# Substitutions in a nanobody against a putative Bacillota transcriptional regulator

The binder, a nanobody, covers a surface formed by two helical segments, the neighbouring loops and the N-terminus of its target, a putative transcriptional regulator from Bacillota. Everything said here about structures and binding comes from computational prediction, not measurement.

Target sequence, possibly a single domain: MKNKIREIRKNKSITQTELANSIGISRPYLSDIERGVANPGGDIIIKIANYLNLLVEEIFFTNHVNHDEQKENPKYKNHVI

Starting binder: QVQLVETGGGLVQAGGSLRLSCAASGNISRFALVGWYRQAPGKQRELVAAILSSGGAIYADSVQGRFTISRDNAKNAVYLQMNSLTPEDTAVYFCNAILIRSGTLADFDEYWGQGTQVTVSS

In silico complex, binder last:
Amino acid sequence: MKNKIREIRKNKSITQTELANSIGISRPYLSDIERGVANPGGDIIIKIANYLNLLVEEIFFTNHVNHDEQKENPKYKNHVI
Amino acid sequence: QVQLVETGGGLVQAGGSLRLSCAASGNISRFALVGWYRQAPGKQRELVAAILSSGGAIYADSVQGRFTISRDNAKNAVYLQMNSLTPEDTAVYFCNAILIRSGTLADFDEYWGQGTQVTVSS
Repeated sequence: MKNKIREIRKNKSITQTELANSIGISRPYLSDIERGVANPGGDIIIKIANYLNLLVEEIFFTNHVNHDEQKENPKYKNHVI
Repeated sequence: QVQLVETGGGLVQAGGSLRLSCAASGNISRFALVGWYRQAPGKQRELVAAILSSGGAIYADSVQGRFTISRDNAKNAVYLQMNSLTPEDTAVYFCNAILIRSGTLADFDEYWGQGTQVTVSS
């Protein structure tokens, strides 16, 4: 799973140990996530985004898919969340 | 309390396709993340694909380009289109949803479906 965690973490001067402890995972597992070898669950993805104070899309590479928001969201320009 | 129900599993030959559906009892557009996981016999449950509230999708490397996750807010459902299936895709597939409480990412609820079996024969 491609991501920018290592780059962002280093720019914020956060160690692997600090990030791993804060989100409740082992440092070796965080290292595997940063290298793209592991696929973290949605709960871990959210915890990483929360700790780094970024959107998930700013950390993990995403493809845009279905845009049904025009039917249900009069505030389309602001997007949900 | 949110309930998630998976449908669309079954037996398919290698190279075939299946479409899984995850229906939610609540408004599916409220979830920060809806994901599909799978668990093969003797293996740990692993994330396969996730769709964010923004519409962005994330995939495991093993399914990239073969699987497509999508959301239909009008039908209140999330789908996993699975193409070019191989026997290694055989697993129980689970829907998962994450609901963020009142605008804080630190405080979320996680919901799981019961799972649907996918079996890919050679």

Numbering is sequential along each chain and follows no antibody scheme. At the outset, the binder's framework and CDR1 meet target G41 and G42. CDR3 lies along the helix bearing target D43, I46, K47 and N50, while CDR2 covers target M1, V56, E57, F60, T62 and N63. Each mutant is made from the best design so far and compared with it.

## I100→L

There is reason to expect that I100→L, in CDR3, strengthens binding. The isoleucine only grazes target I46, and the leucine has no persistent contact, although binder L105 gains one with target A49. The benefit may be indirect, through how the loop settles. L100 is carried forward.

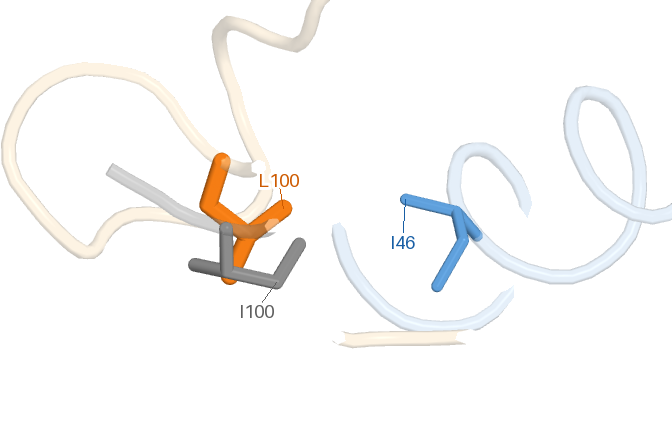
I100→L beside target I46, with the old side chain in gray, the new one in orange and target residues in blue. Each close-up shows one of several predicted models, with close polar atoms joined by dashes; the text follows the consensus of the predictions, so the two can differ.

## S54→I

For this binder, S54→I in CDR2 is predicted to hinder binding severely. Serine hydrogen-bonds to target E57, whereas isoleucine can only rest against E57 and K75. Framework contacts also rearrange, and binder D61 loses its hydrogen bond to the backbone of target M1. Replacing a carboxylate's polar partner with hydrocarbon probably accounts for much of the loss. S54 stays.

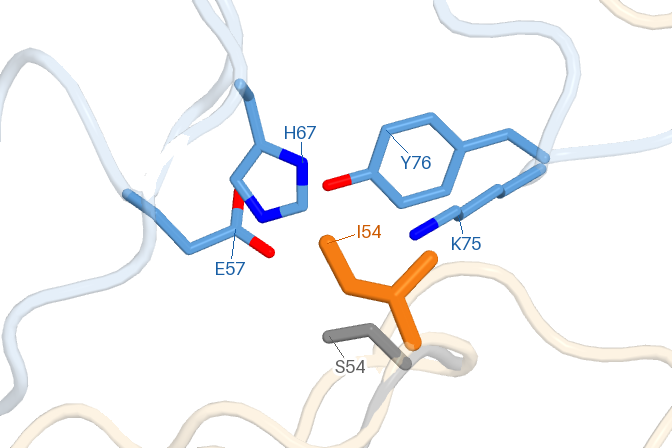
S54→I with target E57, H67, K75 and Y76, the old binder superimposed on the new pose.

## I58→R

The I58→R mutant is thought to be far less able to bind. This CDR2 isoleucine sits against target M1, F60 and T62; with arginine, the binder has no reliable placement. A long, charged side chain seems ill suited to this largely nonpolar patch. I58 is retained.

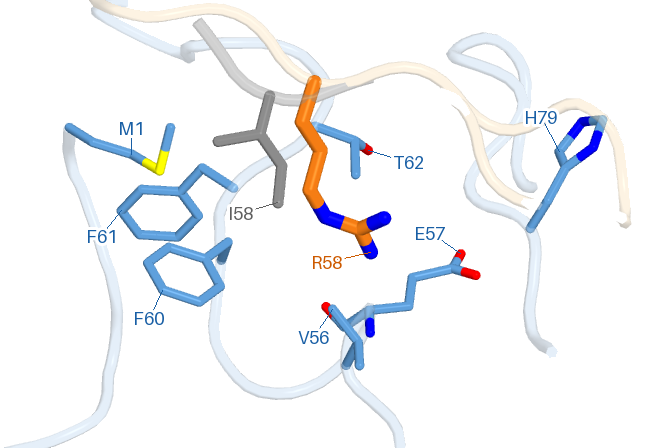
I58→R with target M1, V56, E57, F60, F61, T62 and H79.

## I51→G

The predicted effect of I51→G on binding is unfavorable. Neither residue at this CDR2 position keeps a contact with the target, yet the binder shifts: its L33 reaches target I46, its L47 reaches target M1, and its D61 loses the bond to M1. Isoleucine may brace the loop in a way flexible glycine cannot, and it remains in place.

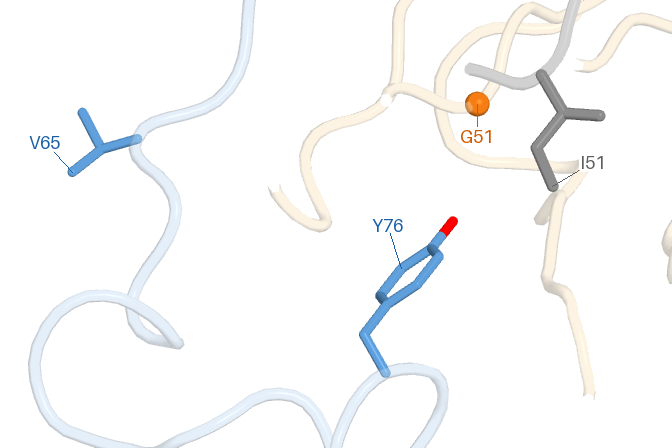
I51→G with target V65 and Y76.

## L52→I

Weaker binding is expected from L52→I, also in CDR2. Both isomers lie against target V56 and E57, and the mutant even adds contacts from binder L33 to target I46 and from binder L47 to target P40. The contacts do not explain the decline. L52 is kept.

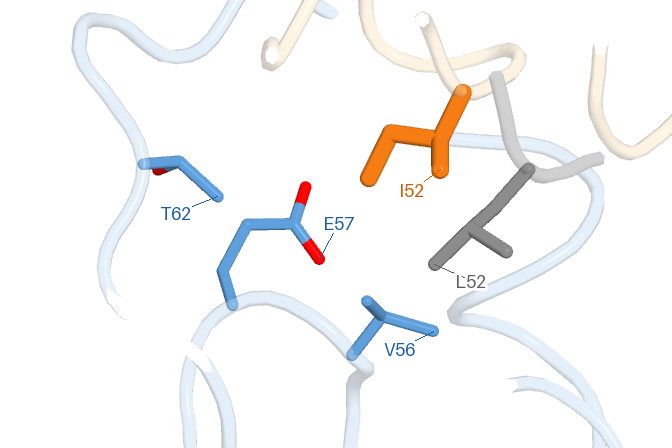
L52→I with target V56, E57 and T62.

## I98→L

In CDR3, I98→L is predicted to hinder binding. Isoleucine covers target G42, D43 and I46, while leucine holds only G42 and D43. Binder L33 picks up I46, but binder L105 loses both I46 and A49, and binder I58 loses target F60. Branching close to the backbone seems to fit this helix better, so I98 stays.

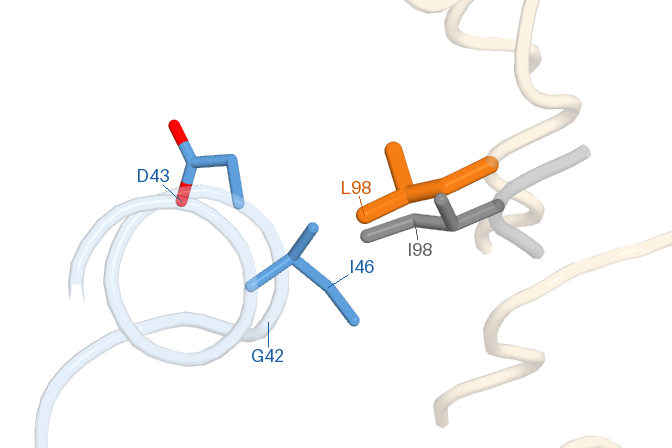
I98→L with target G42, D43 and I46.

## A32→Y

The A32→Y mutant is thought to be better able to bind. Alanine at this CDR1 position has no lasting contact, but tyrosine reaches target I46 and V56. Elsewhere, binder L47 gains target P40 and binder I58 loses target F60. The ring probably helps by covering nonpolar surface that a methyl group cannot reach. Y32 joins L100 in the best design so far.

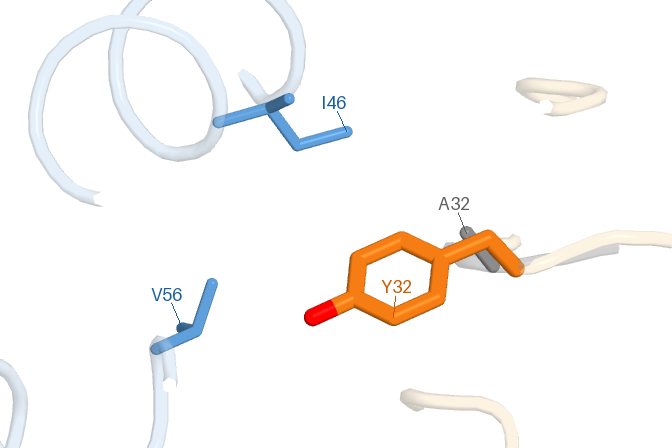
A32→Y with target I46 and V56.

## F108→Y

For F108→Y in CDR3, the computed effect on binding is unfavorable. Phenylalanine lies across target D43, I46 and K47. Tyrosine keeps D43 and I46 but lets go of K47, and its hydroxyl finds no hydrogen bond with the target. The added polar group may displace the ring without any return. F108 remains.

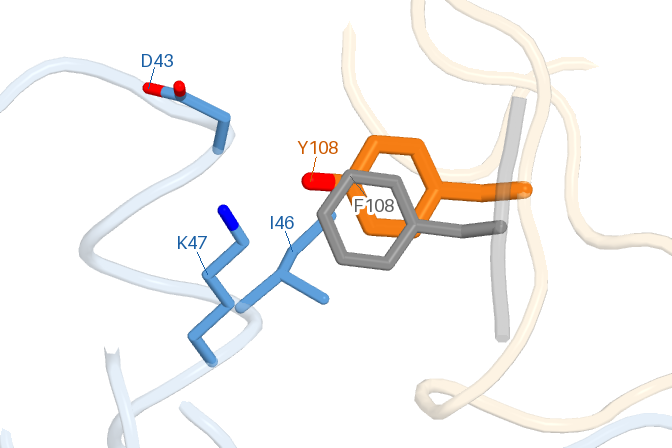
F108→Y with target D43, I46 and K47.

## L105→Y

There is reason to expect stronger binding from L105→Y in CDR3. Leucine touches target I46, A49 and N50. Tyrosine keeps these, extends to target L55, V56 and Y76, and hydrogen-bonds to the V56 backbone; binder A60 also gains target N39. A flat ring with a polar tip appears well matched to a nonpolar site with an accessible backbone group. Y105 is carried forward with Y32 and L100.

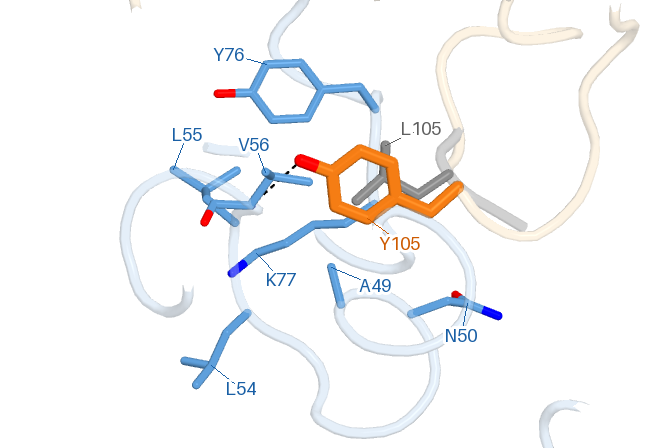
L105→Y with target A49, N50, L54, L55, V56, Y76 and K77, the old binder superimposed on the new pose.

## L33→R

For this binder, L33→R in CDR1 is predicted to be a major hindrance to binding. Leucine rests on target G42, and the arginine mutant has no dependable docking position. Glycine lets a partner come very close to the target's backbone, which likely leaves little room for a long side chain or for water around its charge. L33 stays.

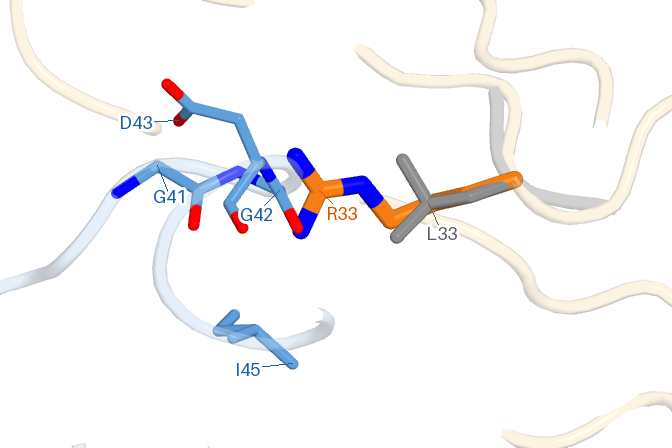
L33→R with target G41, G42, D43 and I45, the mutant superimposed on the earlier design's pose.

## A57→Y

The A57→Y mutant is modelled as less able to bind. This CDR2 alanine forms a backbone-to-backbone hydrogen bond with target N63. Tyrosine touches target N63, H64 and N66, but that bond disappears, as does the contact of binder I58 with target T62. The extra surface apparently cannot make up for the backbone pairing. A57 is retained.

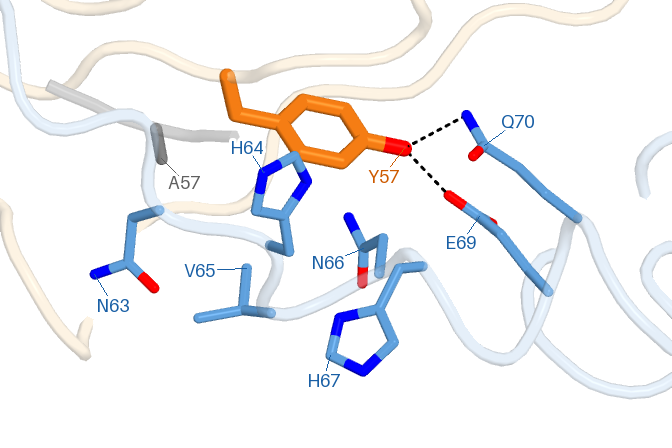
A57→Y with target N63, H64, V65, N66, H67, E69 and Q70.

## A57→P

The prediction for A57→P is unfavorable to binding. The backbone bond to target N63 is lost, and proline only brushes target F61, T62 and N63. Binder Y59 also leaves N63, and binder D61 loses its bond to target M1. Proline restricts the backbone and lacks an amide hydrogen; together with the tyrosine result, this suggests the pairing is easily disturbed. A57 stays.

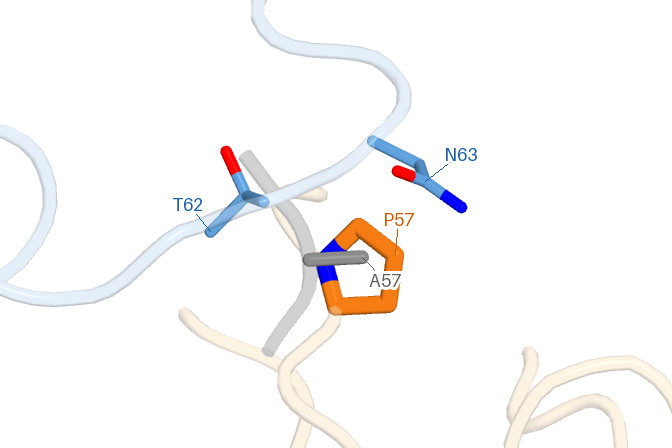
A57→P with target T62 and N63.

## G56→R

G56→R, in CDR2, is expected to make binding neither stronger nor weaker. Glycine only skims target T62 and N63. Arginine contacts target E57, T62 and H64 and hydrogen-bonds to T62 and H64. Binder G55 pairs with the backbone of target V65, while binder D61 loses its bond to target M1. The new bonds may merely repay the cost of ordering a flexible side chain and removing its water. G56 is kept.

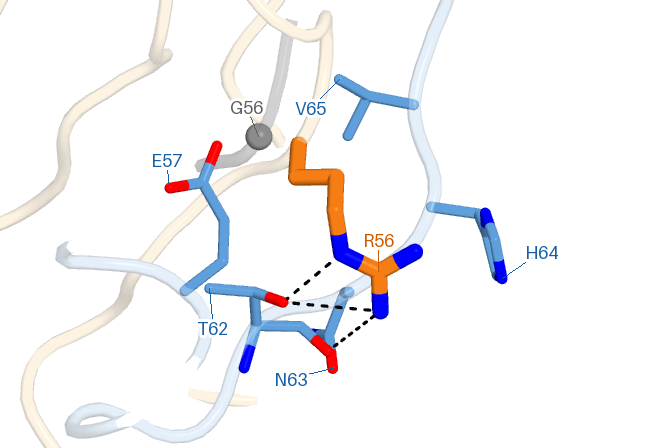
G56→R with target E57, T62, N63, H64 and V65.

## G103→I

For this binder, G103→I in CDR3 is computed to hinder binding. Glycine lies at the fringe of target K75 and Y76. The isoleucine's backbone hydrogen-bonds to target N50, but binder Y105 loses target I46, binder A60 loses target N39, and binder D61 loses its bond to target M1. The loop may need glycine's flexibility to seat its neighbours. G103 remains.

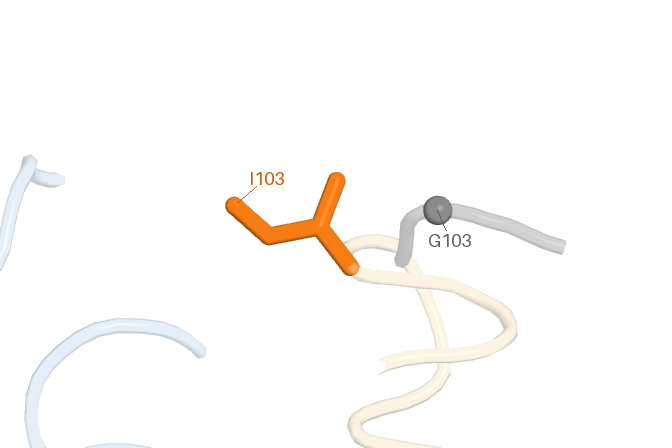
G103→I with the old binder superimposed on the new pose and no target residue near enough to be drawn.

## Y105→W

The Y105→W mutant is thought to be much less able to bind. Of the tyrosine's contacts in this CDR3 site, tryptophan keeps only target N50, giving up I46, A49, L55, V56, Y76 and the hydrogen bond to the V56 backbone. The wider indole probably cannot enter a space that accepts leucine and suits tyrosine. Y105 stays.

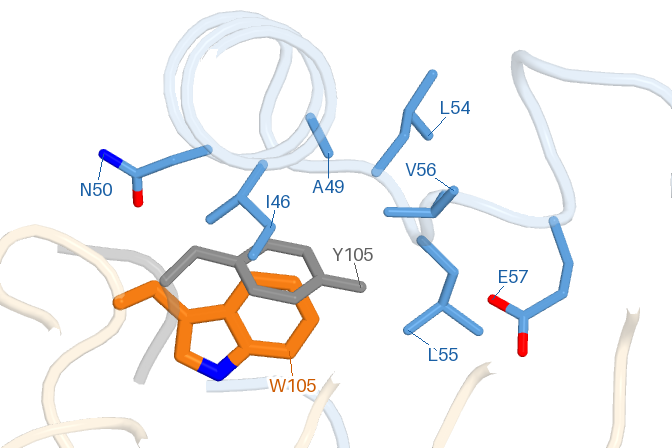
Y105→W with target I46, A49, N50, L54, L55, V56 and E57.

## L33→H

The predicted effect of L33→H on binding is strongly unfavorable. As with arginine, replacing the CDR1 leucine that rests on target G42 leaves no credible placement for the binder. Histidine is shorter and usually uncharged, so length and charge cannot be the whole explanation; this close approach seems to reject polar side chains. L33 is retained.

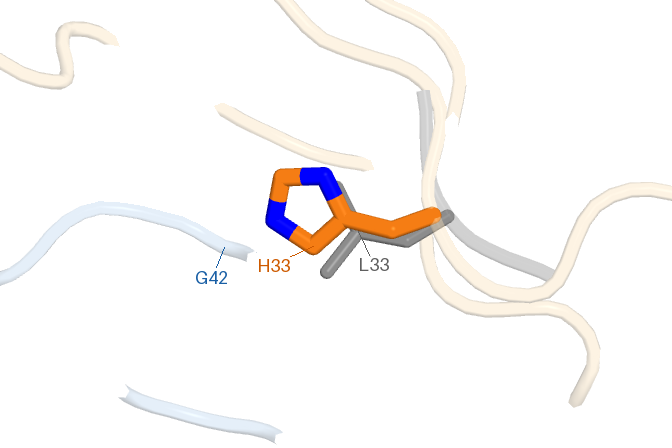
L33→H with target G42, the mutant superimposed on the earlier design's pose.

## G56→N

There is reason to expect that G56→N leaves binding about the same. Where glycine makes only glancing contact, asparagine meets target E57 and T62 and hydrogen-bonds to H64. Binder I51, G55 and A57 engage target V65, while binder Y59 loses target N63. As with arginine, added polar contacts here seem to bring no net gain. G56 stays.

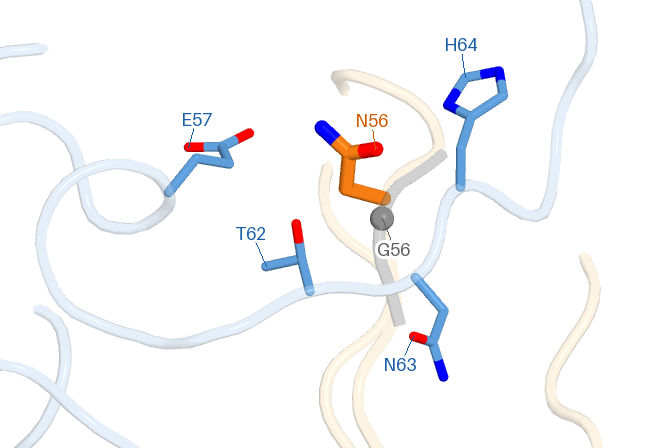
G56→N with target E57, T62, N63 and H64.

## I58→A

For this binder, I58→A is predicted to hinder binding. Isoleucine contacts target M1 and T62, whereas alanine touches only F61. Binder Y32 also loses target V56, binder L47 loses target G41, and binder S54 loses its hydrogen bond to target E57. Alanine is less damaging than arginine, but the patch appears to need nonpolar bulk. I58 is kept.

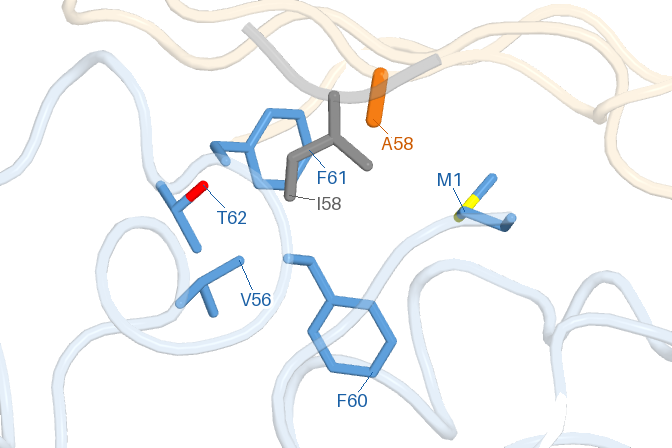
I58→A with target M1, V56, F60, F61 and T62.

## The resulting design

The best design overall carries A32→Y/I100→L/L105→Y. It is predicted to bind far better than the starting nanobody, with a confidently modelled interface in which binder Y32, L100 and Y105 all touch target Y76.

Final binder: QVQLVETGGGLVQAGGSLRLSCAASGNISRFYLVGWYRQAPGKQRELVAAILSSGGAIYADSVQGRFTISRDNAKNAVYLQMNSLTPEDTAVYFCNAILLRSGTYADFDEYWGQGTQVTVSS

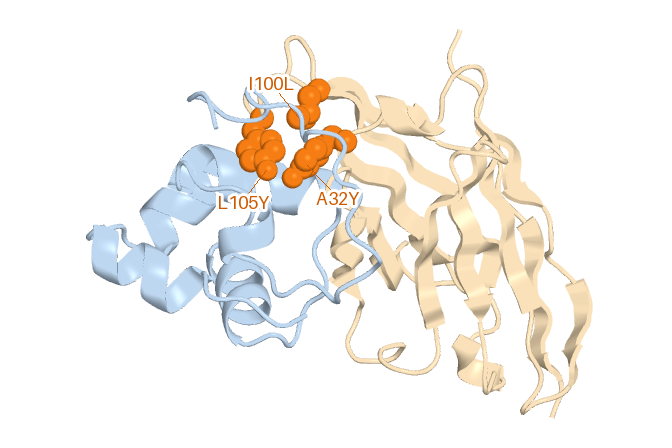
The whole final complex, with the target in pale blue, the binder in pale orange and side chains that differ from the start as orange spheres.

## What this target wants from a binder

The predictions favor well-fitted nonpolar and aromatic side chains around target I46 and V56. Tyrosines at binder positions 32 and 105 reach both residues, and Y105 adds a backbone hydrogen bond. Binder L52, I98 and F108 complete this surface, with leucine preferred at nearby position 100. Shape appears to matter closely, since swapping isomers at 52 or 98, adding a hydroxyl at 108 and enlarging 105 to tryptophan all lower predicted binding.

Over target G41 and G42, the models favor nonpolar L33, alongside framework Y37 and L47, which remain untested. In CDR2 they favor serine at 54 to hydrogen-bond with target E57, alanine at 57 to pair with the N63 backbone, and isoleucine at 58 against target M1 and T62.

The predictions argue against polar or charged side chains at binder position 33, arginine or alanine at 58, a hydrophobic replacement at 54, and bulk or proline at 57. Binder I51 and G103 seem worth preserving despite little direct contact, while extra polar contacts from position 56 offer no predicted advantage.